A binder at this site faces a chemical trade: it must displace water from charged, polar and greasy groups that lie close together, and offer each something in return. The target is a dinitrogenase iron-molybdenum cofactor biosynthesis domain-containing protein from Methanobacteriales, and the binder is a 70-residue minibinder. All structures and binding effects here are computed, not measured.

Target sequence: MFGRYRFGSIEYGNKEYNHDIIVHIDGSVSKREKSLSREKYGTSHILSDREIEKLVNENPDVLVVGCGEVGALKVSDEAKNLVKENGIKLVSLPTPEAIKKFNKLKKEGKKVNALIHVTC

Starting binder: GFFFFDFFDDFDEEEADLIDNLFDAIKLIIYLLKRIKKNGKNSEEDKEKLREIMERAKKYLDELLKRRSR

Predicted complex (target, then binder):
Amino acid sequence: MFGRYRFGSIEYGNKEYNHDIIVHIDGSVSKREKSLSREKYGTSHILSDREIEKLVNENPDVLVVGCGEVGALKVSDEAKNLVKENGIKLVSLPTPEAIKKFNKLKKEGKKVNALIHVTC
Amino acid sequence: GFFFFDFFDDFDEEEADLIDNLFDAIKLIIYLLKRIKKNGKNSEEDKEKLREIMERAKKYLDELLKRRSR
Repeated sequence: MFGRYRFGSIEYGNKEYNHDIIVHIDGSVSKREKSLSREKYGTSHILSDREIEKLVNENPDVLVVGCGEVGALKVSDEAKNLVKENGIKLVSLPTPEAIKKFNKLKKEGKKVNALIHVTC
Repeated sequence: GFFFFDFFDDFDEEEADLIDNLFDAIKLIIYLLKRIKKNGKNSEEDKEKLREIMERAKKYLDELLKRRSR
């Protein structure tokens, strides 16, 4: 379950992370690999299909993207198409709202994973 | 500039992430300052958020400087 969010900081489980994270279906946490989008688009603020490929391959019911405090992270068309082509529902919201949605879906028994941008 | 691009060639992924975070903080600081000035009757929520983001920006800067220092 996601806990406290503040600009630049997110809690998942009993741990605090001071960077963007990926939460896998099994509950494990990885650091977001911003270089994959930086290499493709010249910015980490456009989320590439390359970054979410592993998340899509986990076959969740829902992929939740936390787009930052004011929603500055954009999900690329390539990433949207990859999610849709695999029958996965994409939820993309500002991070304060995204983590609440994730927790709700998890409590409802859905298979969910997430990529969370913790800054703007 | 040209020197600016050469300078970034020396940064690893962790440093690039810190730089991203620092610029994100600066953008939001500027946004909040404009909003506080525009509203006149200042929102205490915006001022508190500004304080939080300034503290986080300082942490990003301090960490970046530590990594470049030996």

Each trial makes replacements in the parent, the best design so far.

## Trial 1

Binder Asp20, on helix 2, forms a salt bridge with target Arg38 and a hydrogen bond with Ser44. Binder Tyr60, on helix 3, grazes target Phe7, Gly8 and Thr119. Would p.Asp20Glu with p.Tyr60Leu be a step backward?

Prediction: Yes, binding worsens greatly, and the parent stays. No reliable pose emerges. Glutamate keeps the charge, so its extra length may matter, but the lost tyrosine ring could also be responsible.

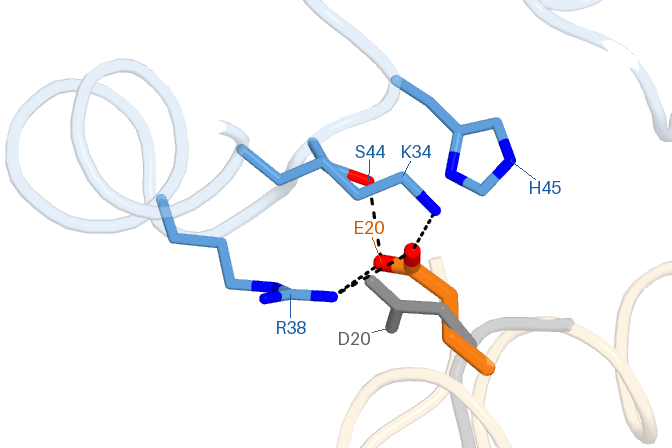
Replacement p.Asp20Glu, with the old side chain gray, the new one orange, and target Lys34, Arg38, Ser44 and His45 blue. Each close-up shows one of several predicted models, with close polar atoms joined by dashes; the discussion ignores those that don't recur across predictions.

## Trial 2

Binder Asp17 pairs with target Lys31 and Arg38, the latter shared with binder Asp20. Is binding better after p.Asp17Gln and p.Asp20Tyr, or not?

Prediction: Not. It is far worse, and the parent stands. The binder finds no convincing placement, plausibly because neutral side chains now face a positive patch.

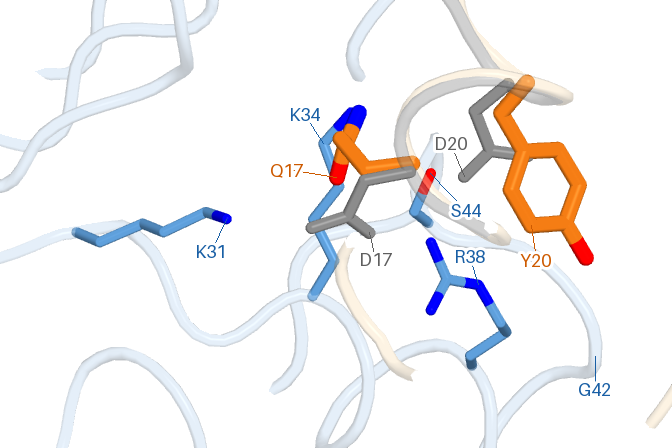
Replacements p.Asp17Gln and p.Asp20Tyr, laid onto the earlier design's pose, near target Lys31, Arg38 and Ser44.

## Trial 3

Binder Glu13 rests against and hydrogen-bonds to target Ser35, a helical turn from the salt-bridging binder Asp17. Is the variant with p.Glu13Ser and p.Asp17Tyr a stronger binder than the parent?

Prediction: No, much weaker, so it is dropped. Its pose is uncertain too. Removing negative charge from helix 2 is again a likely cause.

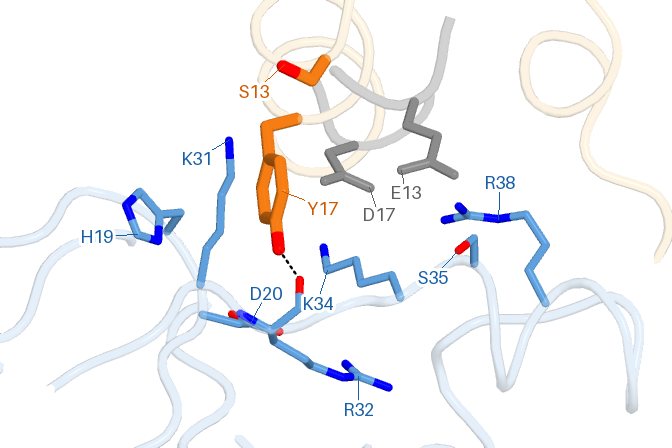
Replacements p.Glu13Ser and p.Asp17Tyr beside target Lys31, Lys34, Ser35 and Arg38.

## Trial 4

Binder Ala16 only brushes target Arg38. Binder Arg56 lies against target Phe7 and Gly8, hydrogen-bonding to the Phe7 backbone and Asn18. Should I expect p.Ala16Lys with p.Arg56Lys to boost binding?

Prediction: Yes, a boost is likely, and this becomes the parent. Binder Lys16 packs against target Arg38 and makes a backbone hydrogen bond with it, while binder Lys56 keeps the Phe7 contacts. Binder Glu13 and Glu52 gain salt bridges to target Arg38 and Arg6, respectively, as polar links to Lys31, Lys34 and Ser35 lapse. Better engagement of Arg38 may explain the gain.

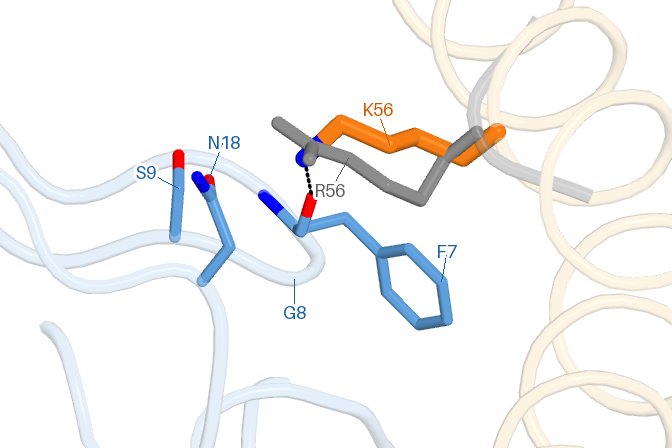
Replacement p.Arg56Lys beside target Phe7, Gly8, Ser9 and Asn18.

## Trial 5

Binder Ile53 and Lys56 both lean on target Phe7, and the lysine hydrogen-bonds to its backbone. Would p.Ile53Val with p.Lys56His tighten or loosen the grip?

Prediction: Loosen it, so the parent stays. Both new residues keep those contacts and the histidine adds target Gly8, though binder Glu13 leaves target Ser35. These small shifts do not clearly explain the decline.

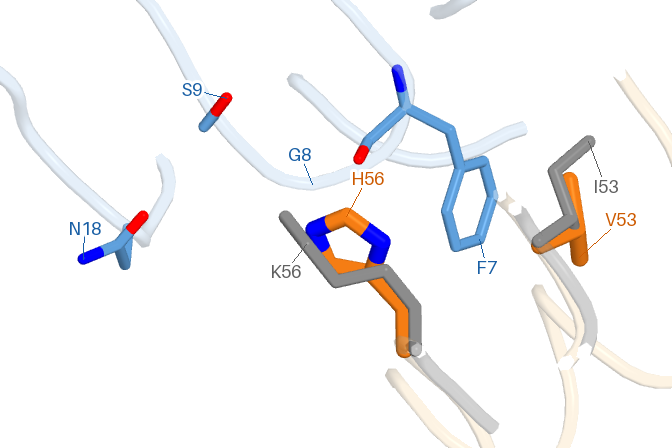
Replacements p.Ile53Val and p.Lys56His near target Phe7, Gly8 and Asn18.

## Trial 6

Binder Gly1, in a loop, skims target Gly42. Binder Asp24 hydrogen-bonds to target His45, His117 and Thr119 and nestles against Thr119 and Cys120. What is the best estimate: do p.Gly1Ala and p.Asp24Leu strengthen, weaken or preserve binding?

Prediction: They weaken it severely and are discarded. No dependable pose remains. Leucine is the likelier cause, since its side chain cannot hydrogen-bond to this polar cluster.

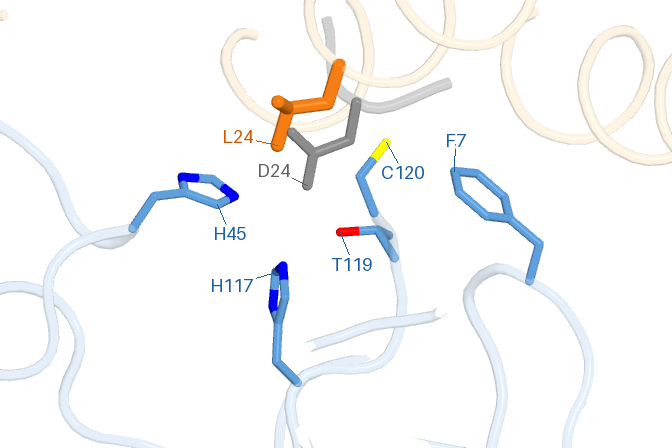
Replacement p.Asp24Leu among target His45, His117, Thr119 and Cys120.

## Trial 7

Binder Asp6 and Tyr31 have no lasting target contact, and binder Tyr60 merely grazes target Phe7, Gly8 and Thr119. Would p.Asp6Val, p.Tyr31Ile and p.Tyr60Trp together be a step backward?

Prediction: No, a step forward, and all three carry into the new parent. Binder Trp60 settles onto those same target residues, and binder Ile31 meets target Val70. Binder Val6 makes no steady contact, and binder Glu52 loses target Arg6. Added nonpolar packing probably helps, though no single replacement can take the credit.

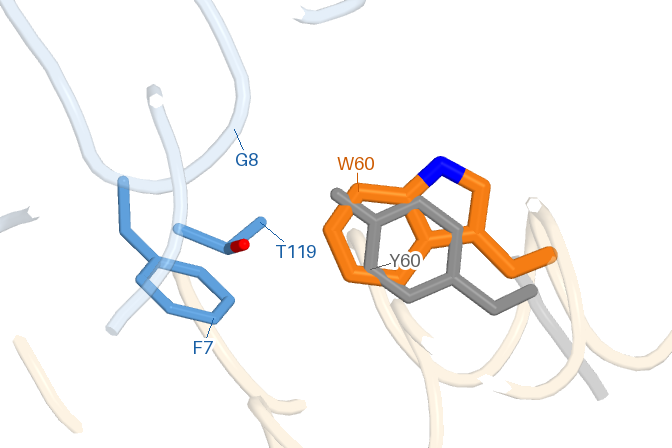
Replacement p.Tyr60Trp beside target Phe7, Gly8 and Thr119.

## Trial 8

Binder Leu28 sits against target Phe7, while binder Lys56 now only brushes target Phe7, Gly8, Ser9 and Asn18. Is binding better after p.Leu28Trp and p.Lys56Ala, or not?

Prediction: Not. It is much worse, and the parent is kept. Binder Trp28 extends to target Glu69 and Val70, and binder Ala56 scarcely reaches Phe7. Binder Asp24 loses hydrogen bonds to target His117 and the Cys120 backbone, and binder Ile31 loses Val70. The bulky indole may displace its neighbors, although losing the lysine could contribute.

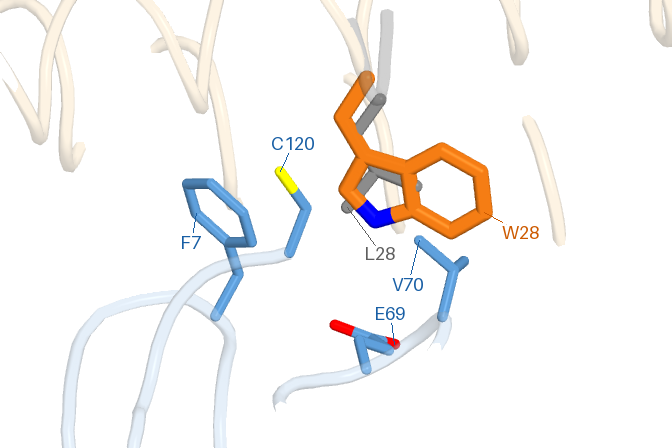
Replacement p.Leu28Trp near target Phe7, Glu69, Val70 and Cys120.

## Trial 9

Binder Phe2, on helix 1, has no steady target contact, whereas binder Asp20 holds target Arg38 and Ser44. Is the variant with p.Phe2Ser and p.Asp20Tyr stronger than the parent?

Prediction: No, far weaker, and it is set aside. Binder Ser2 stays out of contact, binder Tyr20 hardly meets target Arg38, and binder Lys16 loses its backbone hydrogen bond there. The missing carboxylate is the probable cause.

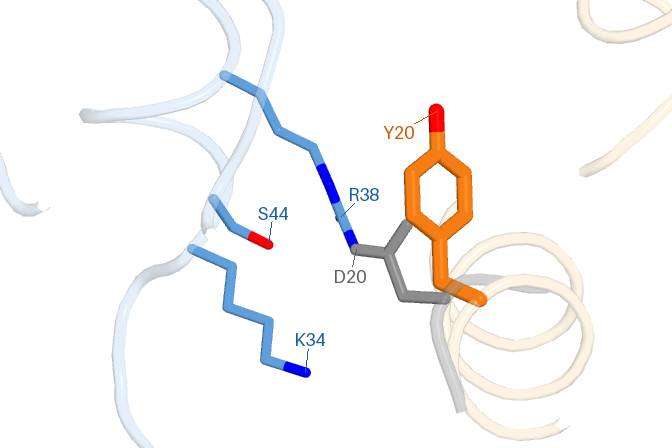
Replacement p.Asp20Tyr beside target Lys34, Arg38 and Ser44.

## Trial 10

Binder Asp17 pairs with target Lys31 and Arg38, and binder Leu28 touches target Phe7. Should I expect p.Asp17Glu with p.Leu28Met to boost binding?

Prediction: No, expect little change, and the parent remains. Binder Glu17 switches its salt bridge to target Lys34, while binder Met28 adds target Glu69, Val70 and Cys120. At target Arg38, binder Phe8 gains contact and binder Lys16 loses its hydrogen bond. Gains and losses may cancel.

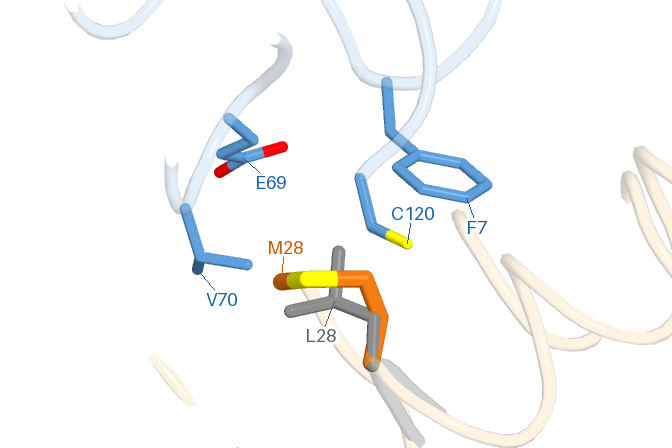
Replacement p.Leu28Met near target Phe7, Glu69, Val70 and Cys120.

## Trial 11

Binder Asp17 bridges to target Lys31 and Arg38, while binder Leu28 and Trp60 both cover target Phe7. Would p.Asp17Leu, p.Leu28Met and p.Trp60Met tighten or loosen the grip?

Prediction: Loosen it greatly, leaving the parent in place. No credible pose is found. Since Met28 appears tolerable in trial 10, suspicion falls on the lost charge at 17 and the lost ring at 60.

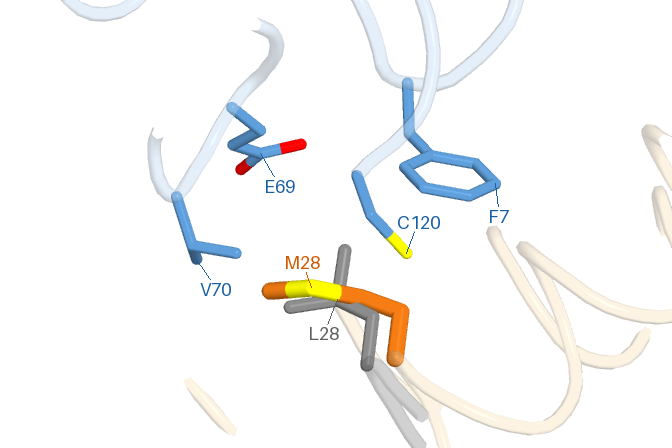
Replacement p.Leu28Met with target Phe7, Glu69, Val70 and Cys120.

## Trial 12

Binder Asp17 engages target Lys31 and Arg38, and binder Asp24 hydrogen-bonds to target His45, His117, Thr119 and the Cys120 backbone. By the best estimate, do p.Asp17Glu and p.Asp24Asn strengthen, weaken or preserve binding?

Prediction: They weaken it sharply and are not kept. Binder Glu17 reaches target Lys34, Arg38 and Ser44, but binder Asp20 loses its salt bridge. Binder Asn24 hydrogen-bonds only to target His45. An amide trades an acceptor oxygen for a donor and has no charge, which may suit this cluster poorly.

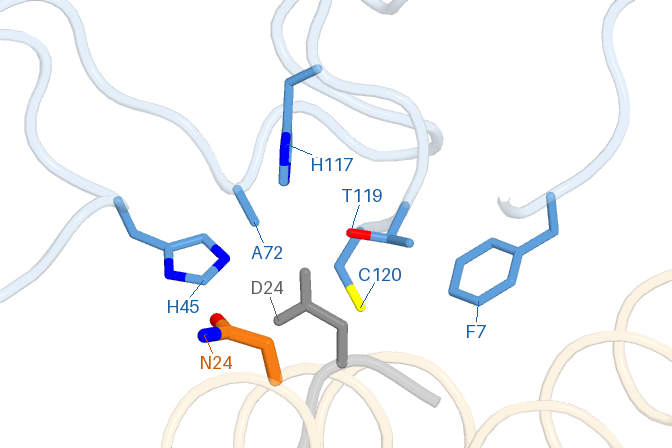
Replacement p.Asp24Asn among target His45, His117, Thr119 and Cys120.

## Trial 13

Binder Lys16 packs and hydrogen-bonds at target Arg38, and binder Ile53 rests on target Phe7. Would p.Lys16Gly with p.Ile53Tyr be a step backward?

Prediction: Yes, binding worsens greatly, so the parent stays. Binder Tyr53 adds a hydrogen bond to target Glu69, but binder Gly16 all but leaves target Arg38, and binder Glu13 loses its salt bridge there. Binder Ile31 also slips off target Val70. Glycine may destabilize helix 2, or the tyrosine may crowd the interface.

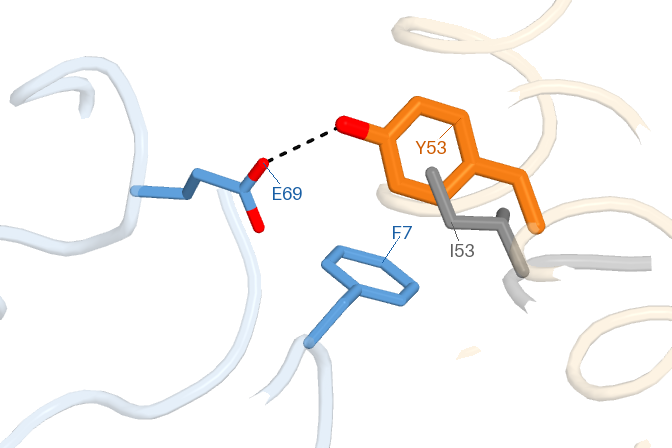
Replacement p.Ile53Tyr beside target Phe7 and Glu69.

## Trial 14

Binder Asp20 holds target Arg38 and Ser44, binder Lys49 pairs with target Glu69, and binder Lys56 lightly touches the region around target Phe7. Is binding better after p.Asp20Ala, p.Lys49Arg and p.Lys56Gln, or not?

Prediction: Not. It is worse, and the parent stands. Binder Arg49 preserves the salt bridge and binder Gln56 packs against target Phe7, but binder Ala20 only grazes target Arg38. Losing the aspartate's interactions probably dominates.

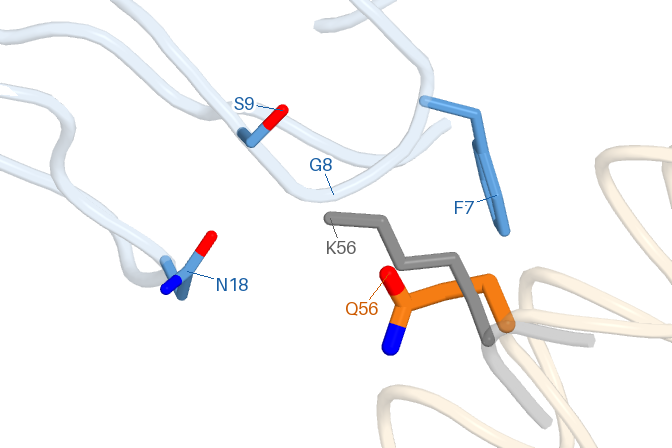
Replacement p.Lys56Gln near target Phe7, Gly8, Ser9 and Asn18.

## Trial 15

Binder Asp17 pairs with target Lys31 and Arg38, and binder Ile31 rests on target Val70. Is the variant with p.Asp17Glu and p.Ile31Gln stronger than the parent?

Prediction: No, much weaker, and it is dropped. Binder Glu17 makes no salt bridge here, binder Gln31 scarcely touches target Val70, and binder Lys16 loses its hydrogen bond to target Arg38. Glutamine likely suits the greasy valine poorly, and glutamate seems an inconsistent stand-in for aspartate.

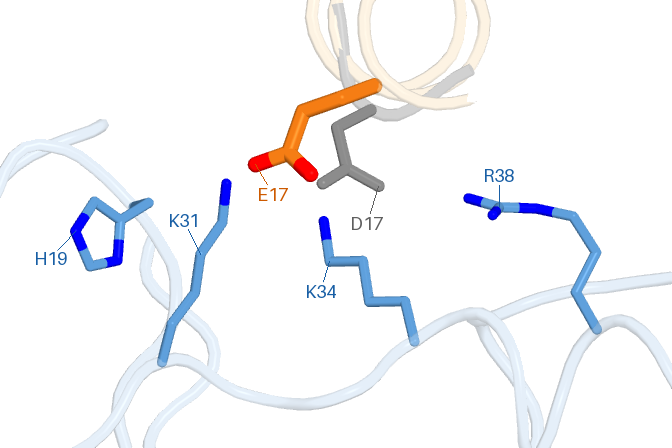
Replacement p.Asp17Glu near target His19, Lys31, Lys34 and Arg38.

## Trial 16

Binder Leu28 contacts target Phe7, and binder Lys49 forms a salt bridge with target Glu69. Should I expect p.Leu28Phe with p.Lys49Tyr to boost binding?

Prediction: Yes, a boost is likely, making this the parent. Binder Phe28 spans target Phe7, Glu69 and Val70. Binder Tyr49 lies against target Arg6, Phe7 and Glu69, hydrogen-bonding to Glu69 and the Phe7 backbone, and binder Glu52 regains its salt bridge to Arg6. Together the rings seem to enclose Phe7 without the disruption seen in the Trp28 variant.

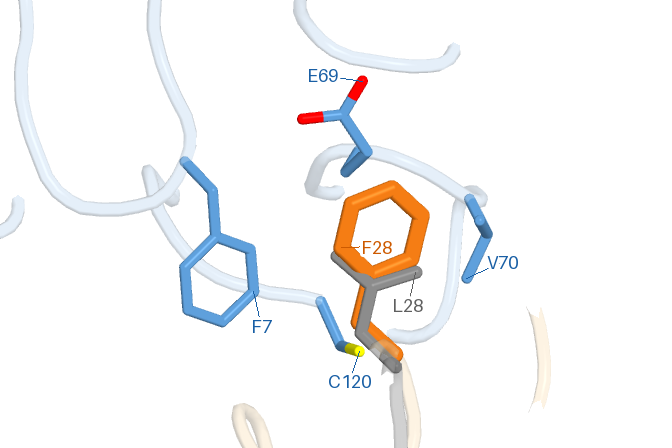
Replacement p.Leu28Phe beside target Phe7, Glu69, Val70 and Cys120.

## Trial 17

Binder Asp24 hydrogen-bonds to target His45, His117, Thr119 and the Cys120 backbone, and binder Phe28 covers target Phe7, Glu69 and Val70. Would p.Asp24Asn with p.Phe28Val tighten or loosen the grip?

Prediction: Loosen it greatly, so the parent is retained. Binder Asn24 loses the bonds to target His117 and Cys120, binder Val28 trades target Val70 for Cys120, and binder Lys16 loses its bond to target Arg38. Thinner hydrogen bonding and the missing ring may both contribute.

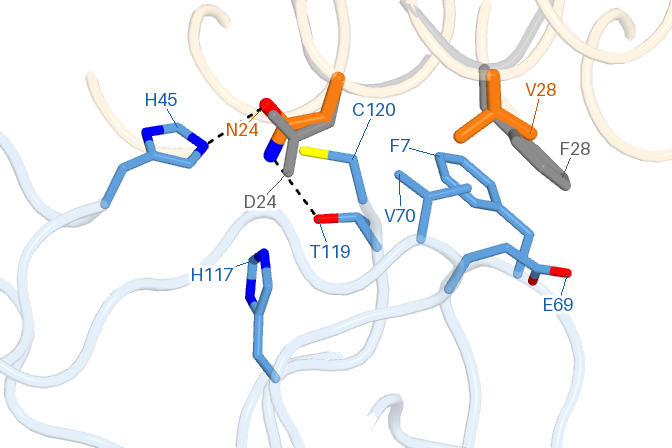
Replacements p.Asp24Asn and p.Phe28Val near target Phe7, His45, Val70, His117 and Cys120.

## What the predictions favor

The best design comes from trial 16 and carries the replacements from trials 4, 7 and 16. It is predicted to bind far better than the starting design, with a confidently modelled interface.

Final binder: GFFFFVFFDDFDEEEKDLIDNLFDAIKFIIILLKRIKKNGKNSEEDKEYLREIMEKAKKWLDELLKRRSR

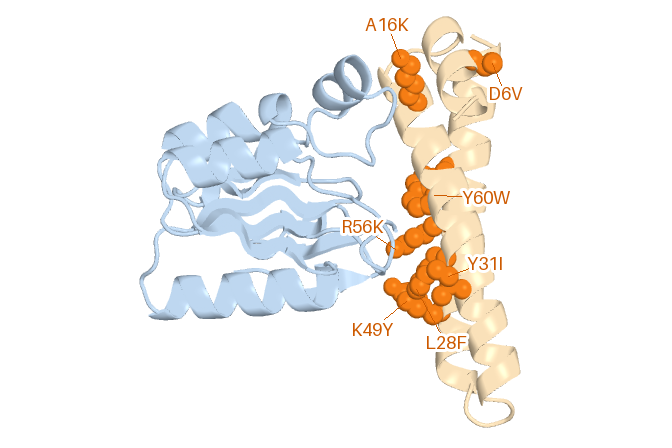
The final complex, with the target pale blue, the binder pale orange, and side chains that differ from the start as orange spheres.

Because replacements come in groups, the preferences at single positions are inferences. On helix 2, the predictions favor acidic binder residues at 13, 17 and 20 around target Arg38, with Lys16 packed alongside. They also favor binder Asp24 against target His45, His117, Thr119 and Cys120. Every variant that replaces Asp20 or Asp24, or removes the charge at 17, is predicted to bind worse.

Around target Phe7 and Val70, the predictions favor nonpolar and aromatic binder residues: Phe28, Ile31, Tyr49, Ile53 and Trp60. Binder Glu52 and Lys56 add polar links to target Arg6 and the Phe7 backbone. The computed outcomes argue against glycine at 16, glutamine at 31, and tryptophan or valine at 28, and they suggest avoiding extra packing that comes at the expense of the aspartates' contacts.